Mutating an antibody against a Paenibacillus DUF7660 protein

The target is a DUF7660 family protein from an unclassified Paenibacillus: MGKPNDLIDHIKTKEDFIQFVSLLRDNLAHKPEEWENRALADYFDAIESWMQDMDGFYQNQNKETPADASWQLFASILMAAKYYE

The starting antibody Fv, numbered sequentially along each chain, is: VH: EVQLVQSGGGLVQPGRSLRLSCTASGFTFSSRAMSWVRQAPGKGLEWVGFIQKKTKSYTTEYAASVKGRFTISRDDSKSIAYLQMNSLKTEDTAVYYCTRLTIEFAYWGQGTLVTVSS VL: DVVMTQSPLSLPVTPGEPASISCRSSQSYVSGDGQDRLDWYLQKPGQSPQLLIYLASNRLSGVPDRFSGSGSGTDFTLKISRVEAEDVGVYYCMQKQRGRILTFGPGTKVDIK

Predicted complex (target, then binder):
Amino acid sequence: MGKPNDLIDHIKTKEDFIQFVSLLRDNLAHKPEEWENRALADYFDAIESWMQDMDGFYQNQNKETPADASWQLFASILMAAKYYE
Amino acid sequence: EVQLVQSGGGLVQPGRSLRLSCTASGFTFSSRAMSWVRQAPGKGLEWVGFIQKKTKSYTTEYAASVKGRFTISRDDSKSIAYLQMNSLKTEDTAVYYCTRLTIEFAYWGQGTLVTVSS
Amino acid sequence: DVVMTQSPLSLPVTPGEPASISCRSSQSYVSGDGQDRLDWYLQKPGQSPQLLIYLASNRLSGVPDRFSGSGSGTDFTLKISRVEAEDVGVYYCMQKQRGRILTFGPGTKVDIK
Repeated sequence: MGKPNDLIDHIKTKEDFIQFVSLLRDNLAHKPEEWENRALADYFDAIESWMQDMDGFYQNQNKETPADASWQLFASILMAAKYYE
Repeated sequence: EVQLVQSGGGLVQPGRSLRLSCTASGFTFSSRAMSWVRQAPGKGLEWVGFIQKKTKSYTTEYAASVKGRFTISRDDSKSIAYLQMNSLKTEDTAVYYCTRLTIEFAYWGQGTLVTVSS
Repeated sequence: DVVMTQSPLSLPVTPGEPASISCRSSQSYVSGDGQDRLDWYLQKPGQSPQLLIYLASNRLSGVPDRFSGSGSGTDFTLKISRVEAEDVGVYYCMQKQRGRILTFGPGTKVDIK
């Protein structure tokens, strides 16, 4: 979505992913109003929902759904779960 | 392919009741919230309400114009969403759409006309 | 309560010419990825509404590139670079609110003159 492409496109390594998770944690602490899914159960529910829909997300960007897990894909999932319903 | 197929409309007199159905296919119905939107003849789109999925305890919300008269429900085993409309008024005359809206997608049923007239 | 307005409410256009539609919301709503939760719909005569633009500026797959969305906060614009006959219909902006309430603008009827 919008700015996530800038951050997520740069994630290649485990170290990049750890930094991303730290930024996401800090975002929750400082800007909780941006989070639709603040309870843990809601966050996991959003992960499931987004993953069920992710083919369409990539199709809208003229991309194929990743065939394999990657640090970039994990970051995409965690970012989407912040707000996906 | 996602499909929302609606039924149950028609002509009714004021004060009567009508139930609309929306049968879903092509996605995991039980894991999605469903919404209803209506459109009076020649007018714009108006949100009616929604029902949450099971993991969100099936909570509902309604527009002020219908609250207390309309009830949204669902049967996950049949993949059907319902809009029960009680105490119908002439201003409820509209095409009613069921929808599944996500951030990147919008799926709409074909619409069902409800005409409330003496 | 969120109030949405659109301008103009009626927009006759000559085929091949550009069209621009404004949408204003009384309240900003930004999703967690920094994108405004503002969608644009087209309702062609006799049809259900169809999504064109989501999150203010993203075209849905299959939507021609002559459509573009822009804006942020409370002010948004849909542009059609060259209007074609199949673009006739009513264009609605819609803002998704916290709690899954949907608020639609009043619509802009685009027609060929």

All structures and binding outcomes here are predicted, not measured.

Would heavy threonine 55 to serine be a gain or a loss for binding? Result: Neither, by prediction. Serine keeps the hydroxyl and the hydrogen bond to target Asp45, so threonine's methyl seems dispensable. The starting design remains the incumbent, the best so far.

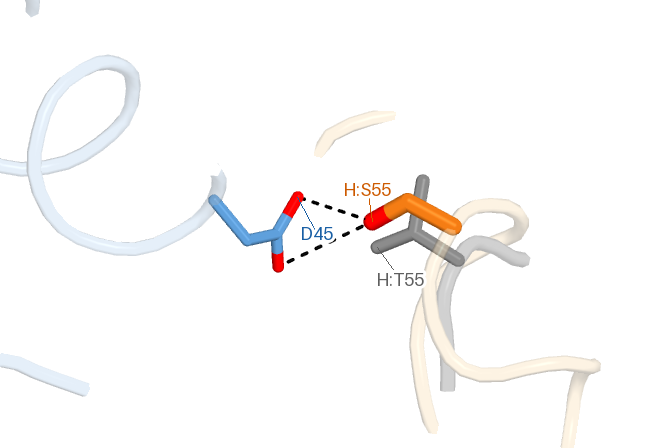
Heavy threonine 55 to serine beside target Asp45, with the old side chain gray, the new one orange and target residues blue. These views use one predicted model apiece and draw its polar contacts as dashes; the text counts only contacts that most of the models share.

Is predicted binding stronger or weaker with heavy glutamate 104 to aspartate? Result: About equal, so the incumbent stays. The shorter residue keeps its backbone hydrogen bond to target Asn60 but no longer reaches Phe57. Light Lys96 also loses its salt bridge to target Glu85, at no evident cost.

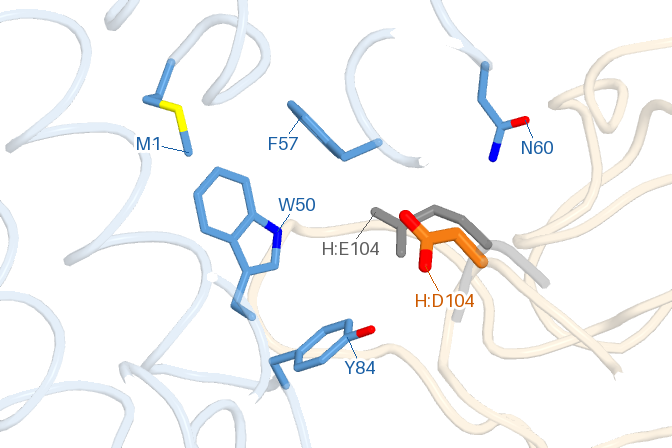
Heavy glutamate 104 to aspartate, with target Phe57 and Asn60.

Might light glycine 32 to tyrosine with light glutamine 35 to asparagine bind more poorly? Result: Yes, poorer binding is expected, and both are dropped. Light Tyr32 rests against target Tyr83 but gives up glycine's backbone hydrogen bond to target Lys82, a possible cause. Light Asn35 only grazes target Lys3.

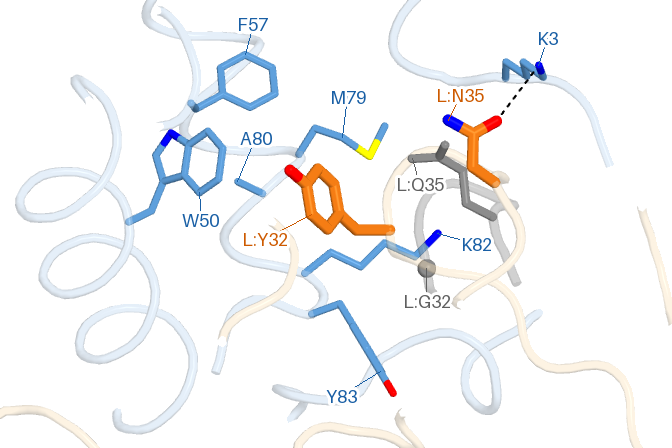
Light glycine 32 to tyrosine and glutamine 35 to asparagine, with target Lys3, Lys82 and Tyr83.

Any binding benefit from heavy threonine 55 to histidine with light serine 61 to histidine? Result: Yes, a predicted benefit, making this the incumbent. Heavy His55 lies against target Ala41 and Asp45, hydrogen bonding to Asp42 instead of Asp45. Light His61 keeps serine's contacts with target Gln59 and Asn60 and adds a bond to the Gln59 backbone. Histidine offers both a flat surface and polar nitrogens, so either mutation could be responsible.

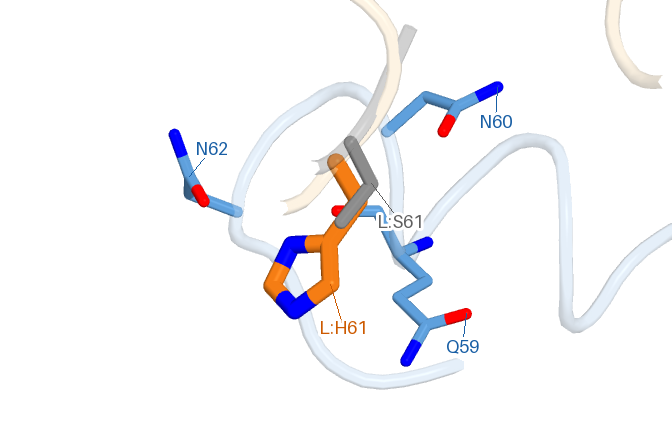
Light serine 61 to histidine, with target Gln59 and Asn60.

Would light glycine 32 to valine with light tyrosine 54 to asparagine be a gain or a loss? Result: A large predicted loss, and neither is kept. Light Val32 meets target Met79, but the backbone bond to Lys82 disappears. Light Asn54 loses the ring's contact with target Asn60. Elsewhere, heavy Arg32 loosens its hold on target Ser49, suggesting a wider disturbance.

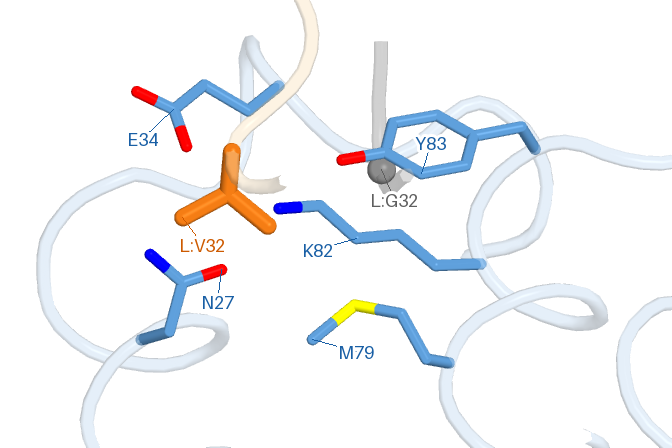
Light glycine 32 to valine near target Met79 and Lys82, with the old binder overlaid on the new pose.

Is predicted binding stronger or weaker with heavy phenylalanine 105 to tyrosine and light leucine 60 to isoleucine? Result: Neither, and the incumbent stands. Heavy Tyr105 adds a hydrogen bond to target Asp53 and contact with Gly56, perhaps offset by heavy Arg32 losing contacts with target Ser49. Light residue 60 skims target Asn60 either way.

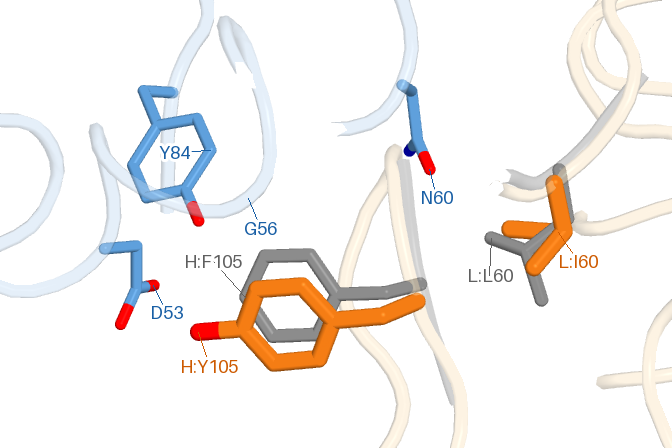
Heavy phenylalanine 105 to tyrosine and light leucine 60 to isoleucine, with target Asp53, Gly56 and Asn60.

Might light serine 57 to aspartate with light arginine 59 to tyrosine bind more poorly? Result: No, similar binding is expected, and the incumbent stays. Both sit at the fringe, brushing target Lys3 and Asn60 respectively. Light Arg37 gains a salt bridge to target Glu85, while light Tyr54 stops resting against target Asn60.

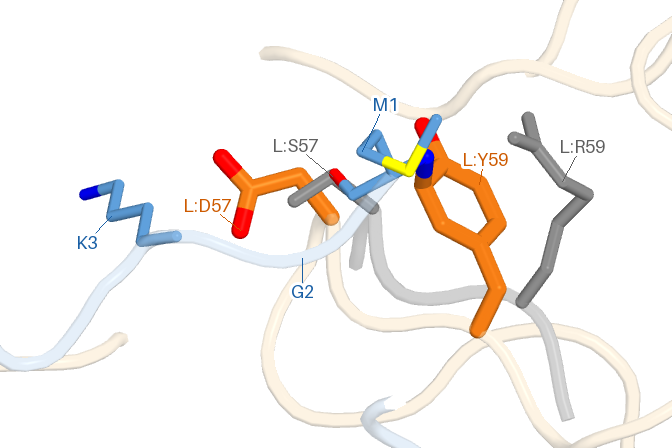
Light serine 57 to aspartate and arginine 59 to tyrosine, with target Met1, Gly2 and Lys3.

Any binding benefit from heavy isoleucine 103 to threonine? Result: No predicted benefit or harm, so isoleucine stays. This CDR-H3 residue still lies against target Tyr83 and Tyr84 and now hydrogen bonds to the backbone of Tyr83 and Glu85. Bonds lost elsewhere, including heavy Lys53 to target Ser49, may cancel the additions.

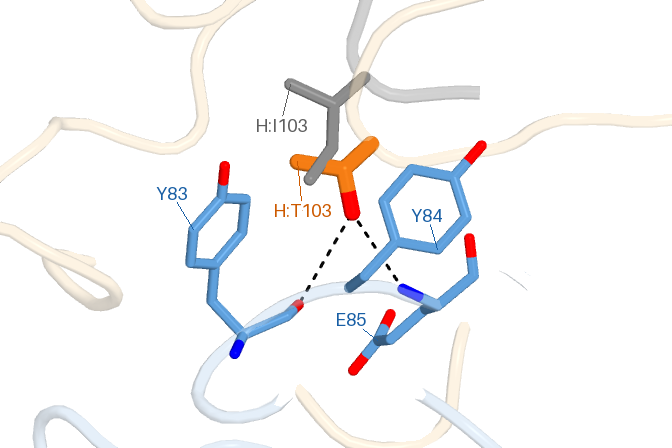
Heavy isoleucine 103 to threonine, with target Tyr83, Tyr84 and Glu85.

Would light serine 57 to alanine be a gain or a loss? Result: Neither is predicted, and serine stays. Neither side chain makes lasting contact with the target, so the hydroxyl probably contributes little.

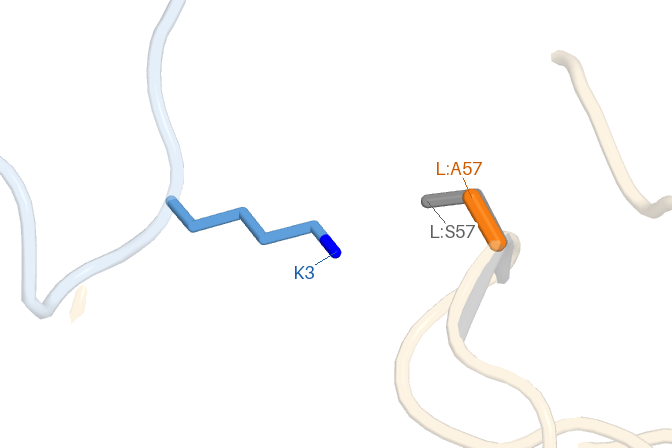
Light serine 57 to alanine, with target Lys3.

Is predicted binding stronger or weaker with light tyrosine 54 to glutamine and light asparagine 58 to aspartate? Result: Much weaker, and the variant is discarded. Light Asp58 turns a glancing contact with target Lys3 into a salt bridge, but light Gln54 loses hold of target Asn60. Both variants replacing this framework tyrosine fare badly, suggesting that its ring matters, though neither isolates it.

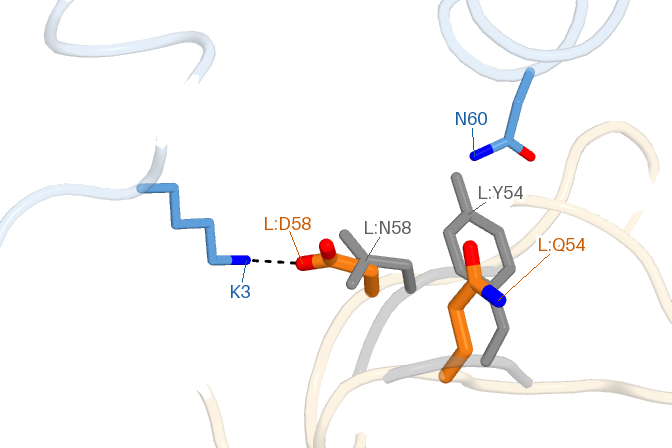
Light tyrosine 54 to glutamine and asparagine 58 to aspartate, with target Lys3 and Asn60.

Might the heavy arginine 32 to tyrosine variant bind more poorly? Result: Yes, far poorer binding is expected, so arginine stays. Tyrosine at this CDR-H1 position hydrogen bonds to target Asp53 and the Ser49 backbone, but being neutral it cannot reproduce arginine's salt bridge to Asp53. The missing charge is the likeliest cause, although heavy Ser31 also loses its bond to target Gln52.

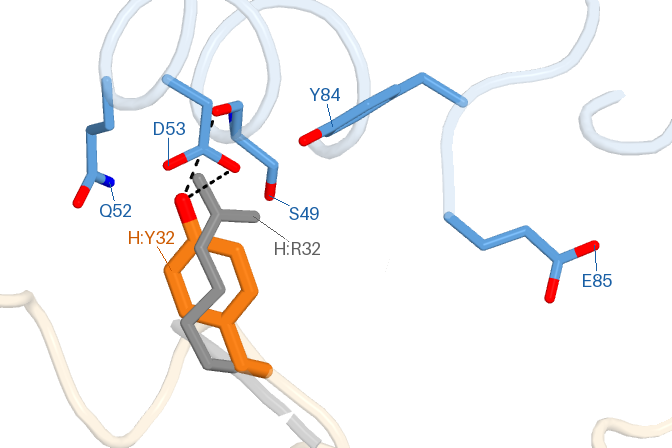
Heavy arginine 32 to tyrosine, with target Ser49, Gln52 and Asp53.

Any binding benefit from heavy threonine 102 to proline with heavy phenylalanine 105 to arginine? Result: Yes, a predicted benefit, and both join the incumbent. Where phenylalanine leans on target Asp53, the long, polar arginine runs past target Gly56 to hydrogen bond with Gln59 and Asn60. Proline, like threonine, hardly meets target Asp53 and Tyr84, but it may help by stiffening CDR-H3.

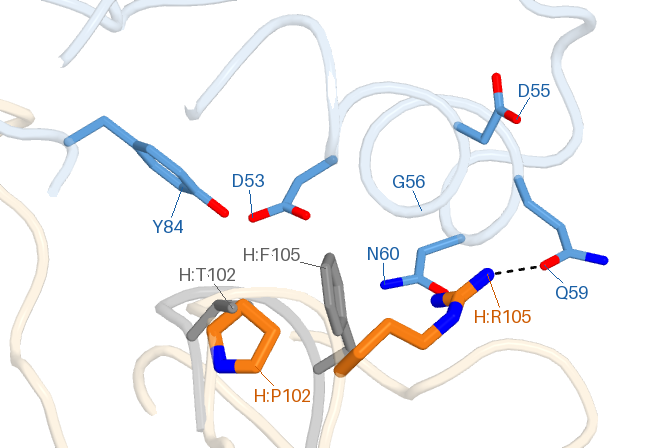
Heavy threonine 102 to proline and phenylalanine 105 to arginine, with target Asp53, Gly56, Gln59 and Asn60.

Would heavy serine 31 to threonine be a gain or a loss? Result: Neither, by prediction, so serine stays. Both carry a hydroxyl and hydrogen bond to target Gln52. Heavy Arg32 sheds some contact with target Ser49 without apparent penalty.

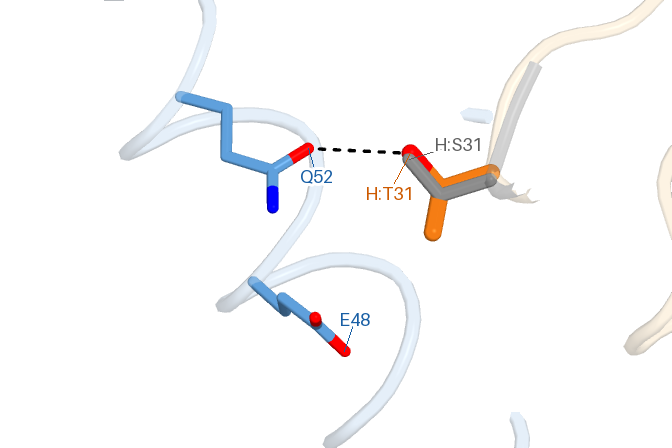
Heavy serine 31 to threonine, with target Glu48 and Gln52.

Is predicted binding stronger or weaker with heavy arginine 105 to serine and light serine 31 to threonine? Result: Weaker, and the incumbent stands. Heavy Ser105 seems too short to reach target Gly56, Gln59 or Asn60. Light Thr31 trades a hydrogen bond to target Glu36 for contact with Tyr83, and light Tyr29 loses its own Glu36 bond. Either mutation could contribute.

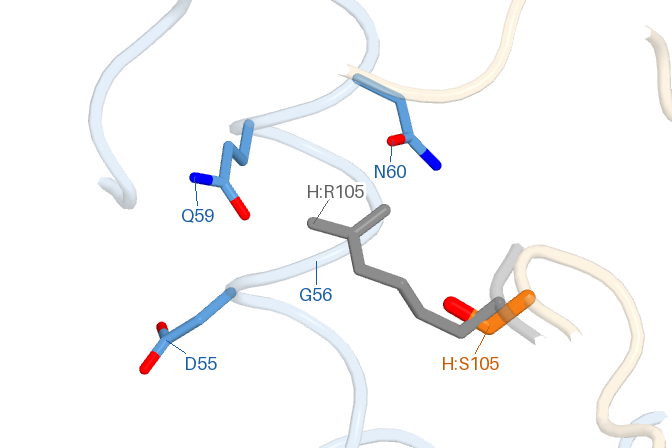
Heavy arginine 105 to serine, with target Gly56, Gln59 and Asn60.

Might heavy arginine 105 to leucine with light aspartate 33 to glycine bind more poorly? Result: Yes, far poorer binding is expected, and both are dropped. Leucine settles against target Asp53 and Phe57, but its nonpolar side chain cannot hydrogen bond to Gln59 and Asn60. Glycine gives up most of aspartate's contact with target Tyr83 and may also loosen CDR-L1.

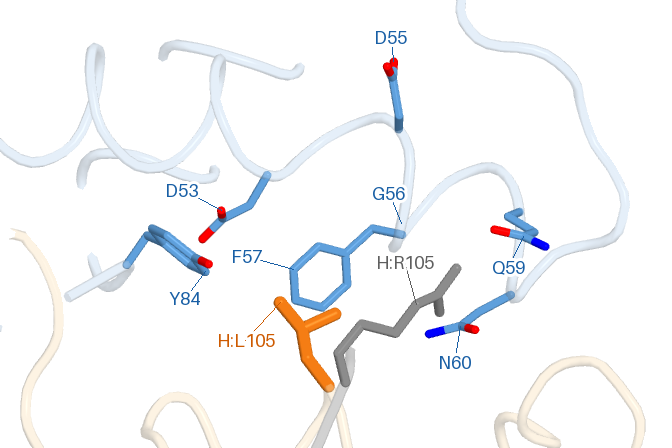
Heavy arginine 105 to leucine, with target Asp53, Phe57, Gln59 and Asn60.

Any binding benefit from heavy glutamate 104 to tyrosine? Result: Yes, a predicted benefit, making this the incumbent. Tyrosine retains the contacts with target Gly56, Phe57 and Asn60, nestles against Trp50 and Tyr84, and hydrogen bonds to Trp50 and Tyr83. This aromatic patch probably suits a hydroxyl-tipped ring better than the charge of glutamate or aspartate.

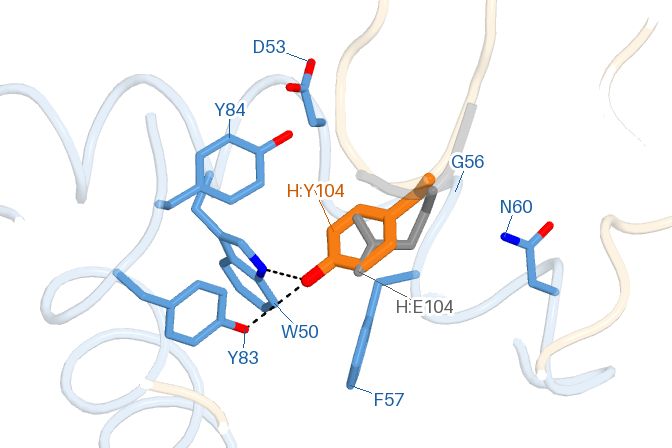
Heavy glutamate 104 to tyrosine, with target Trp50, Phe57, Tyr83 and Tyr84.

That variant is the best overall, predicted to bind far better than the start. It carries heavy His55, Pro102, Tyr104 and Arg105, plus light His61: VH: EVQLVQSGGGLVQPGRSLRLSCTASGFTFSSRAMSWVRQAPGKGLEWVGFIQKKHKSYTTEYAASVKGRFTISRDDSKSIAYLQMNSLKTEDTAVYYCTRLPIYRAYWGQGTLVTVSS VL: DVVMTQSPLSLPVTPGEPASISCRSSQSYVSGDGQDRLDWYLQKPGQSPQLLIYLASNRLHGVPDRFSGSGSGTDFTLKISRVEAEDVGVYYCMQKQRGRILTFGPGTKVDIK

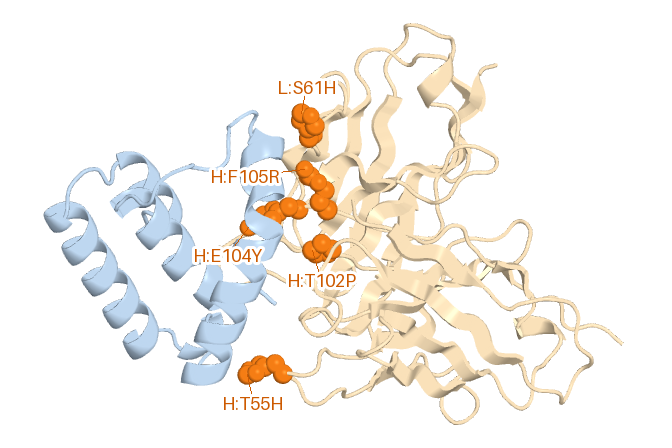
The final complex, with the target pale blue, the binder pale orange and mutated side chains as orange spheres.

Against this target, the predictions favor positive charge facing the acidic helix: heavy Arg32 and Arg100 at target Asp53, heavy Lys53 at target Asp45 and heavy Lys56 at target Asp42. At the aromatic patch they favor tyrosine at heavy 104, the only gain traced to a single mutation, beside isoleucine or threonine at heavy 103.

Around target Gln59 and Asn60, they favor large side chains that can hydrogen bond: heavy Arg105, light His61 and light Tyr54. That evidence comes from paired mutations, as does the case for heavy His55 and Pro102. Either serine or threonine serves at heavy 31, facing target Gln52.

The clearest thing to avoid is trading the charge of heavy Arg32 for tyrosine. With less certainty, the predictions also disfavor shrinking light Tyr54, enlarging light Gly32, removing the side chain of light Asp33, and replacing heavy Arg105 with serine or leucine. Variants that add fringe contacts with target Lys3 show no predicted gain.